The target is a bacterial YgiT-type zinc finger domain-containing protein, possibly just one domain of it.

Target sequence: MICPNCDQNSAHIEKTTQSLKVFGKEEYILIQDIPVTKCDSCHETLFDAQVVKQLDEYRKNPNLAEEKPIRVARFPKVA

The starting design was a 74-residue minibinder: GARLLRVRFEDGRLRVLLDEDADDLAEARRSFDRVARFLRRWARKNDAVVEQDGDEIVVTPPAGKELFVPAVNF

Computed backbone of the complex, before any changes:
């Protein structure tokens, strides 16, 4: 596809993962399989507007995301 | 990472704002400048309206044009 940044026919869709901070909380949600346009010529990585809108919806309403347990660790203190 | 910019798409317009609550304001500033440069260049190529006022940039794409933004943490 044509890259929106450099106009070369060298862009393609990849998937990426992003953690988003929920509005007004110290809470994060993990969004997987986000489509991103990646260009092999200029190396730019881009979201289209529909993706941006969906990410904003998740931040406003984290209940749209599935609850899953996660493992949490603290980095040990080094003497 | 940490959130750097606020991005909204409403009323057919893309709004990108510097996030004043960002943990790293210097990185947020650099990210905003990169995004704004991209959006101004994109707007020139696509005959779109672009408005910038300090730490906010708003782009109105022409009908039928798909708008893109550099992938930064929102």
């Amino acid at each position: 596809m044509i890259c929106p940044n450099c106009d070369q026919n060298s862009a393609h869709i990849e998937k990426t993962t992003q953690s988003l901070k929920v509005f007004g909380k110290e809470e994060y949600i993990l969004i997987q399989d986000i489509p991103v346009t990646k260009c092999d010529s200029c190396h730019e990585t881009l979201f289209d507007a529909q993706v941006v809108k969906q990410l904003d919806e998740y931040r406003k309403n984290p209940n749209l995301a599935e609850e899953k347990p996660i493992r949490v660790a603290r980095f040990p203190k080094v003497a | 990472g940490a959130r750097l910019l606020r991005v909204r798409f409403e009323d057919g317009r893309l709004r990108v704002l510097l996030d004043e609550d960002a943990d790293d304001l210097a990185e947020a500033r650099r990210s905003f400048d990169r995004v704004a440069r991209f959006l101004r260049r994109w707007a020139r190529k696509n005959d779109a309206v672009v408005e910038q006022d300090g730490d906010e940039i708003v782009v109105t794409p022409p009908a039928g044009k798909e708008l893109f933004v550099p992938a930064v943490n929102f």

The site spanned a target loop carrying Pro4, Asn5 and Asp7, a strand from Glu44 to Asp48, and the helical stretch that follows. The binder's C-terminal segment paired with that strand, while its first helix faced the loop. All structures and binding effects described here came from computational prediction, not from experiment.

## Variant 1

Phe38Arg + Lys45Arg was predicted to bind much worse than the starting design, which remained the current lead. In the binder's helix, Phe38 had packed against target Pro4, Asn5 and Leu46, while Lys45 hydrogen-bonded to the loop backbone and formed a salt bridge with target Asp7. The variant could not be placed reliably, and either replacement could have been responsible.

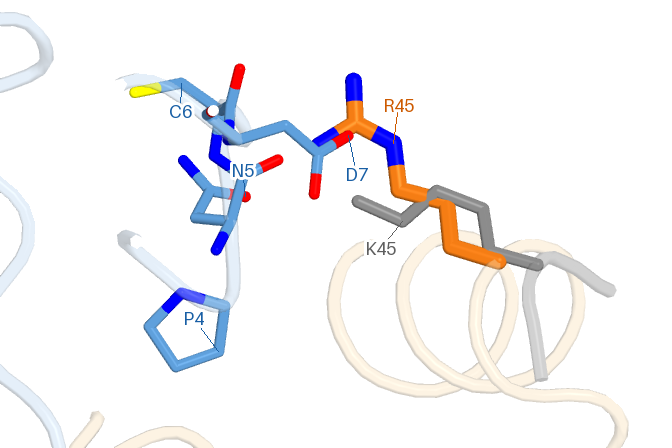
Lys45Arg overlaid on the earlier pose near target Pro4, Asn5 and Asp7, with the old side chain gray, the new one orange and target residues blue. These views use one predicted model apiece and draw its polar contacts as dashes; the text goes by what most predictions agree on, which may be fewer bonds.

## Variant 2

With Arg41Gln + Trp42Val, computed binding went down, and the pair was dropped. On the same helix, Arg41 had hydrogen-bonded to target Asn5, and Trp42 had only grazed target Pro4. The new binding mode was too uncertain to show which change mattered.

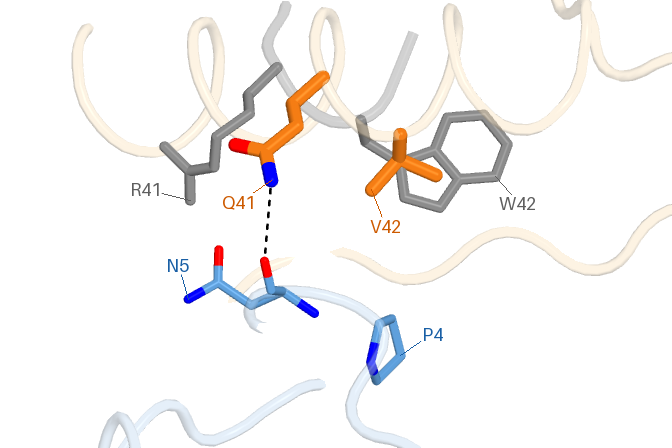
Arg41Gln + Trp42Val beside target Pro4 and Asn5.

## Variant 3

Ala2Leu was predicted to be neutral and was not kept. Neither side chain at this loop position made lasting contact with the target. Elsewhere, binder Val69 and Pro70 lost their packing on target Phe47 and Leu46 at no apparent cost.

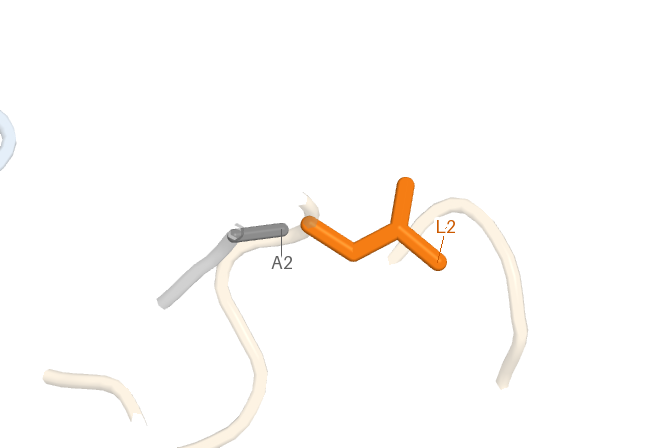
Ala2Leu, with no target residue near enough to draw.

## Variant 4

Arg41His + Phe68Gly was computed to be highly unfavorable and was discarded. Phe68, on the binder's pairing strand, had rested against target Pro4, Leu46 and Asp48. Glycine removes that ring and makes a strand more flexible, a plausible cause, but Arg41 changed too and no dependable pose emerged.

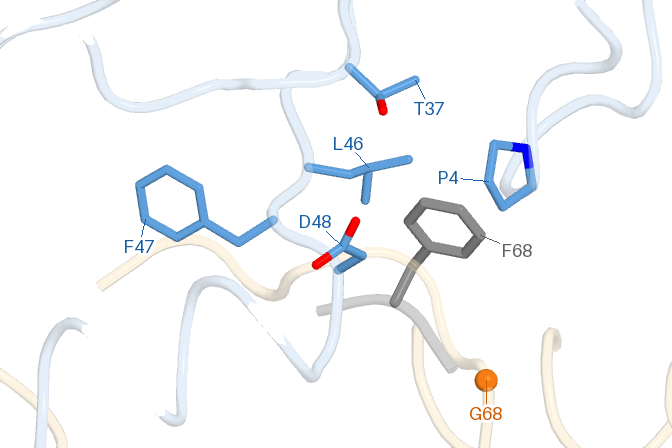
Phe68Gly overlaid on the earlier pose near target Pro4, Leu46 and Asp48.

## Variant 5

Phe68Ile + Phe74Ala was predicted to bind worse, so the starting design stayed. The binder's terminal Phe74 had packed on target Phe47 and Leu55. Shrinking both aromatic residues probably sacrificed hydrophobic packing, though the modelled complex was too uncertain to confirm this.

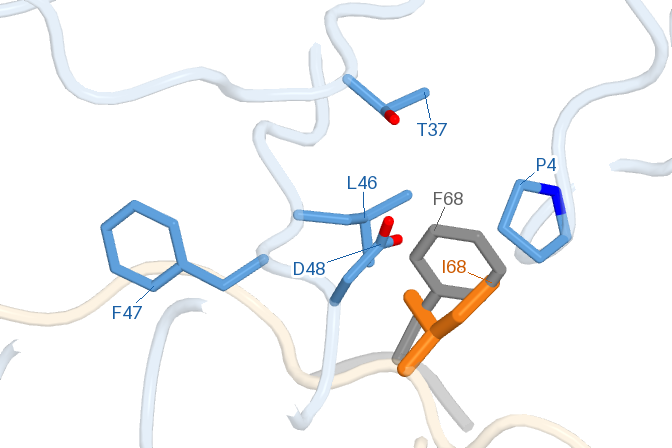
Phe68Ile near target Pro4, Leu46 and Asp48.

## Variant 6

Leu67Pro raised computed binding sharply and became the current lead. In the loop before the pairing strand, proline kept the backbone hydrogen bond to target Ala49 and added packing against it. Binder Glu66 lost its unfavorable proximity to target Asp48, packed on Ala49 and hydrogen-bonded to Gln50, although binder Val69 and Pro70 lost packing. The rigid proline may have held the loop in a shape suited to the start of the target's helix.

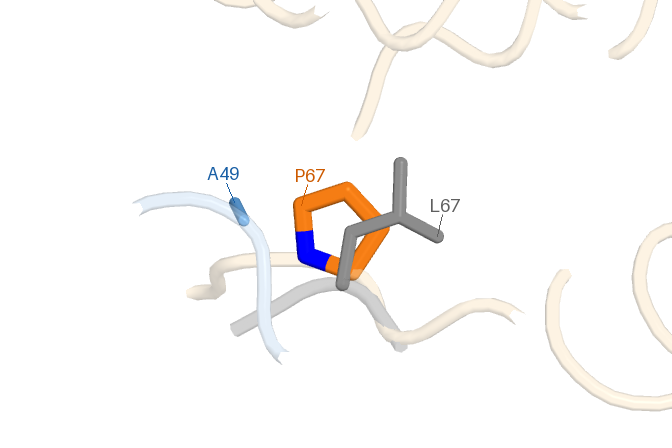
Leu67Pro beside target Ala49.

## Variant 7

Lys45Tyr was predicted to be strongly deleterious and was rejected. Lysine had hydrogen-bonded to the backbone of target Pro4 and paired with Asp7, whereas tyrosine made no stable contact. Binder Glu66 also lost its packing on target Ala49. A flexible, positively charged side chain appeared to suit the loop's carbonyl and carboxylate far better than a neutral ring did.

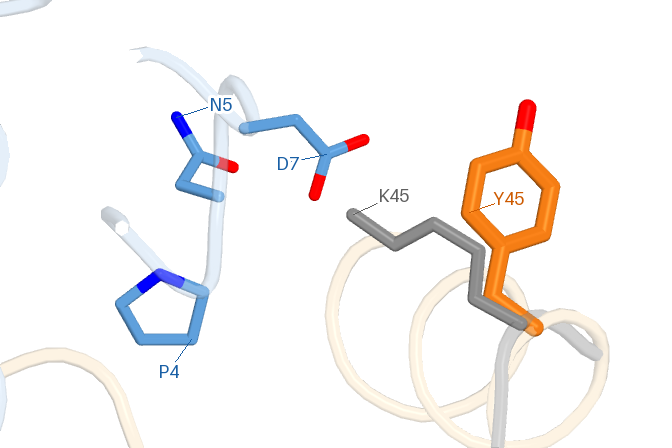
Lys45Tyr near target Pro4, Asn5 and Asp7.

## Variant 8

For Phe38Gln + Phe68Val, computed binding fell steeply, and the current lead stood. Both phenylalanines had covered target Pro4 and Leu46. A polar amide and a short branched side chain would likely leave that patch poorly covered, but no trustworthy pose was obtained.

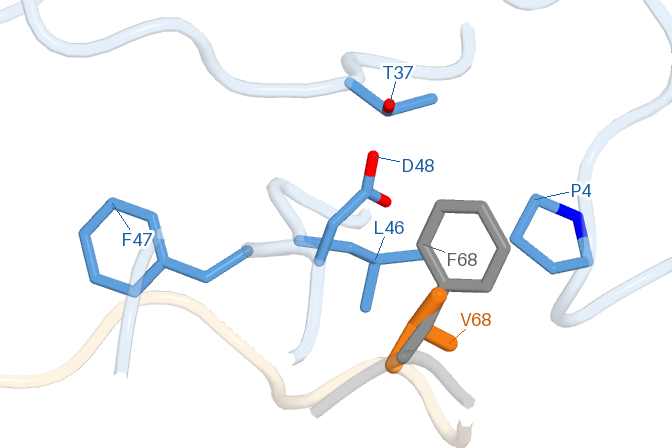
Phe68Val near target Pro4, Leu46 and Asp48.

## Variant 9

Arg41Glu + Phe68Leu was predicted to bind far worse and was set aside. Leu68 still packed on target Pro4, Leu46 and Asp48, but Glu41 lost the hydrogen bond to target Asn5. Binder Lys45 and Val72 also lost hydrogen bonds, to target Pro4 and Gln18 respectively. Negative charge near target Asp7 may have hurt, as may the missing ring.

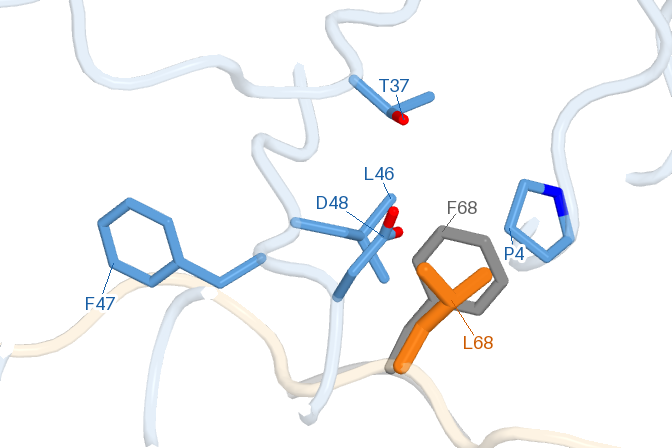
Phe68Leu near target Pro4, Leu46 and Asp48.

## Variant 10

Val7Asn + Pro70Phe was computed to be very unfavorable and went no further. Val7, on the binder's first strand, had packed on target Val52, while Pro70 had brushed target Glu44, Thr45 and Leu46. With the pose unresolved, polarity at a hydrophobic contact and crowding of the paired strands both remained possible causes.

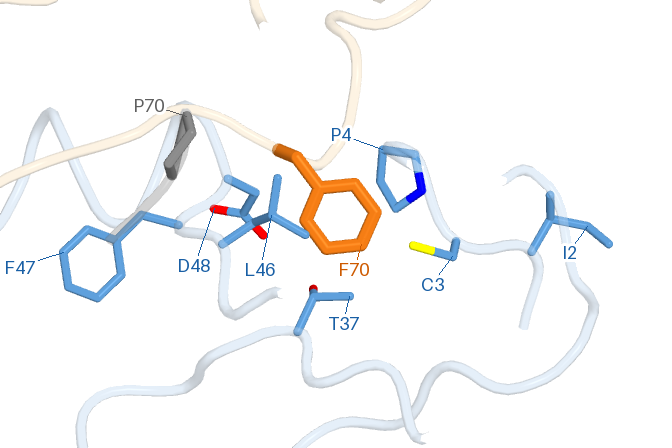
Pro70Phe overlaid on the earlier pose near target Pro4, Leu46 and Phe47.

## Variant 11

Arg8Ser + Glu66Leu was predicted to bind better and took over as the current lead. Serine removed a positive charge near target Lys60 and only skimmed Val52 and Asp56. Leu66 gave up the hydrogen bond to target Gln50 but packed along Asp48, Ala49 and Gln50. Binder Phe9 and Phe68 gained packing on target Lys53 and Thr37, respectively. Less repulsion and broader packing could each have contributed.

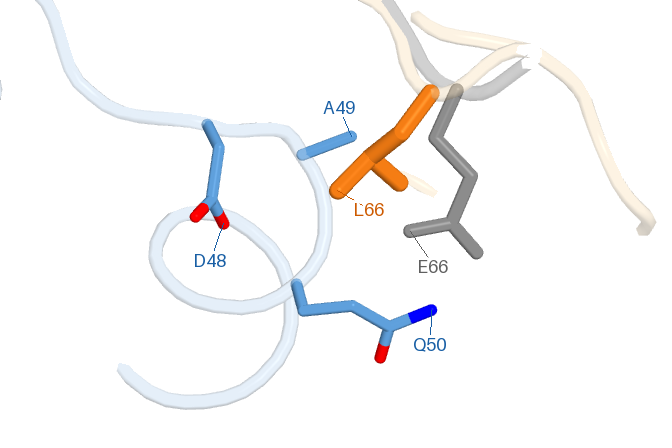
Glu66Leu beside target Asp48, Ala49 and Gln50.

## Variant 12

Lys65Val + Ala71Glu was predicted to be beneficial, and both replacements were carried forward. Loop position 65 had no persistent target contact before or after. Glu71 kept alanine's backbone hydrogen bond to target Thr45 and its packing on Thr45 and Phe47. The only addition was binder Lys45 packing on target Asp7, so the contacts did little to explain the gain.

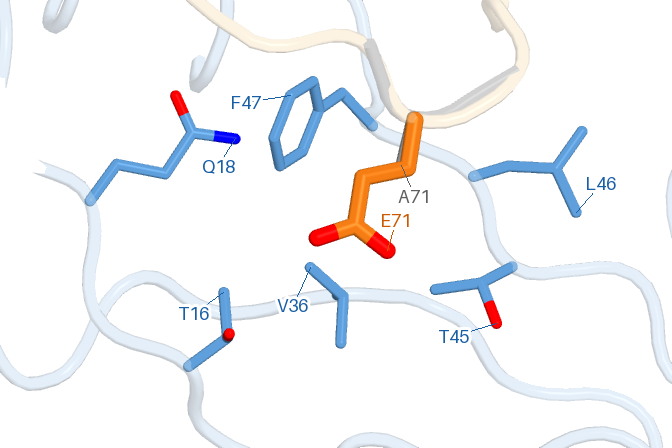
Ala71Glu near target Gln18, Thr45 and Phe47.

## Variant 13

Computed binding dropped heavily with Arg3Gln + Phe68Val, which was not adopted. In the binder's N-terminal loop, Gln3 removed a like-charge approach to target Arg59 but also lost packing against it. Val68 reached target Pro4 and Asp48 but no longer Leu46, and binder Phe38 lost its packing on Pro4. A new hydrogen bond from binder Glu71 to target Gln18 did not compensate. Poorer coverage of the hydrophobic patch was a likely, though not isolated, cause.

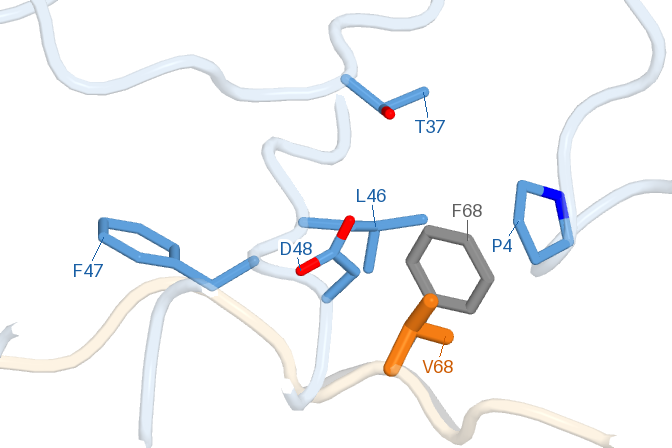
Phe68Val beside target Pro4, Leu46 and Asp48.

## Variant 14

Phe68Tyr left computed binding essentially unchanged, and phenylalanine was retained. Tyrosine packed on the same target residues, Pro4, Leu46 and Asp48. This suggested that the ring supplied the useful contact and the hydroxyl was merely tolerated.

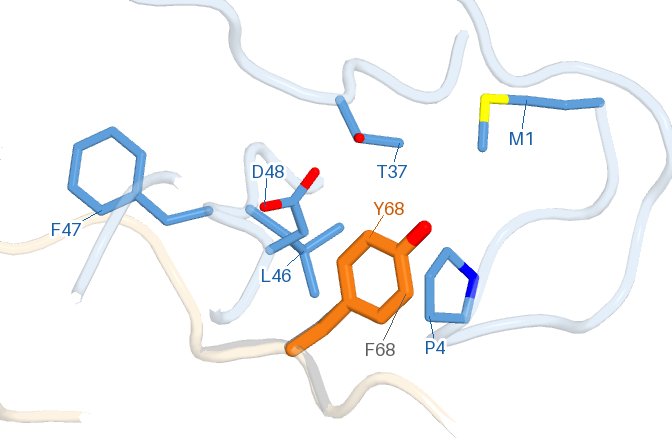
Phe68Tyr near target Pro4, Leu46 and Asp48.

## Variant 15

Arg41Tyr was predicted to be neutral and did not displace the current lead. Arginine's hydrogen bonds to the side chain and backbone of target Asn5 gave way to one from tyrosine to target Asp7. Positive charge therefore seemed dispensable at this binder position.

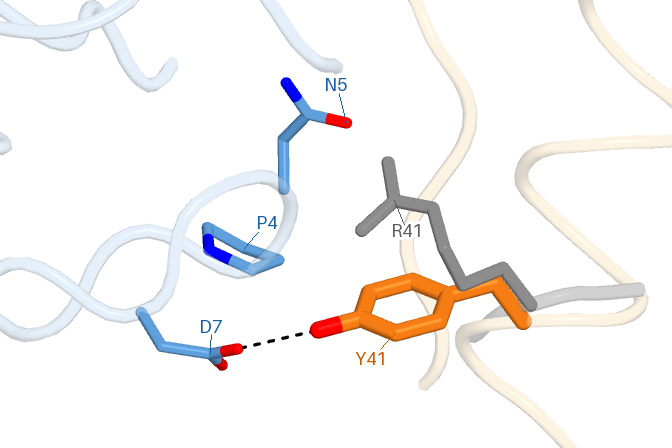
Arg41Tyr near target Pro4, Asn5 and Asp7.

## Variant 16

Arg41His + Glu71Met was predicted to bind about as well as the current lead and was not taken up. His41 made only glancing contact with target Asn5, while Met71 preserved the backbone bond to target Thr45 and the packing on Thr45 and Phe47. Unless the effects cancelled, neither position needed its charge. This also pointed to Phe68Gly as the likelier culprit in variant 4.

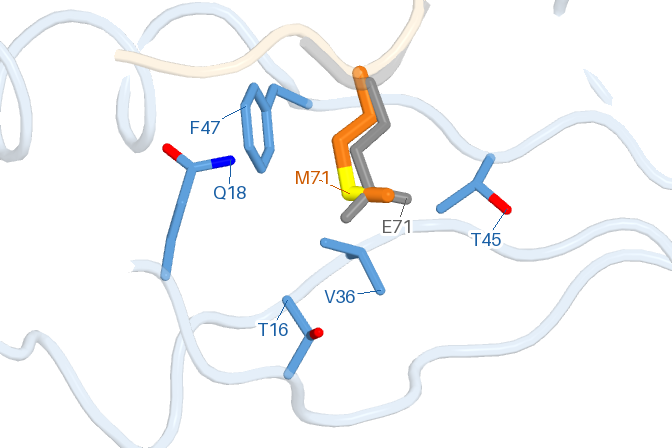
Glu71Met near target Gln18, Thr45 and Phe47.

## The resulting design

The best design was variant 12, carrying Arg8Ser + Lys65Val + Glu66Leu + Leu67Pro + Ala71Glu. It had a confidently modelled interface and was predicted to bind far better than the start.

Final sequence: GARLLRVSFEDGRLRVLLDEDADDLAEARRSFDRVARFLRRWARKNDAVVEQDGDEIVVTPPAGVLPFVPEVNF

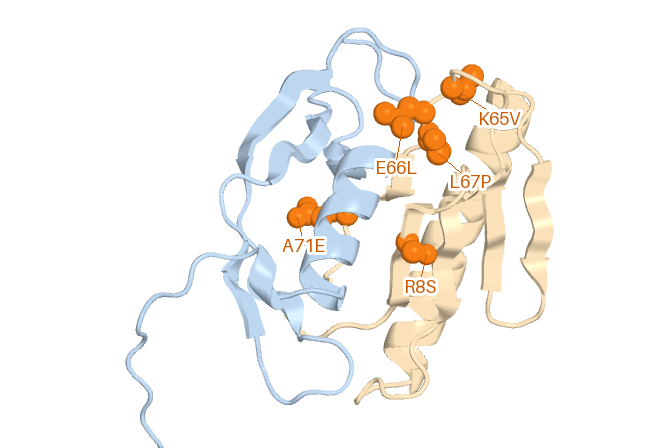
The whole final complex, with the target pale blue, the binder pale orange and side chains that differ from the start as orange spheres.

## What the target wants

The predictions favored backbone pairing of binder positions 67, 69 and 71 with target Ala49, Phe47 and Thr45, with proline at 67 giving the clearest gain. They favored an aromatic ring at binder 68, either phenylalanine or tyrosine, over target Pro4 and Leu46, and lysine at binder 45 against target Asp7 and the loop backbone.

Binder Phe38 on the same hydrophobic patch, Val7 on target Val52, and Phe74 against target Leu20, Phe47 and Leu55 also looked worth keeping, though none was tested alone. Leucine at binder 66 and serine at 8 were favored as a pair, as were valine at 65 and glutamate at 71. Binder positions 2, 41 and 71 tolerated some variety.

The predictions argued against tyrosine at binder 45. On evidence from paired replacements only, they also argued against nonaromatic residues at 68, polar or charged ones at 38, glutamate at 41, and combining a polar residue at 7 with a bulky one at 70.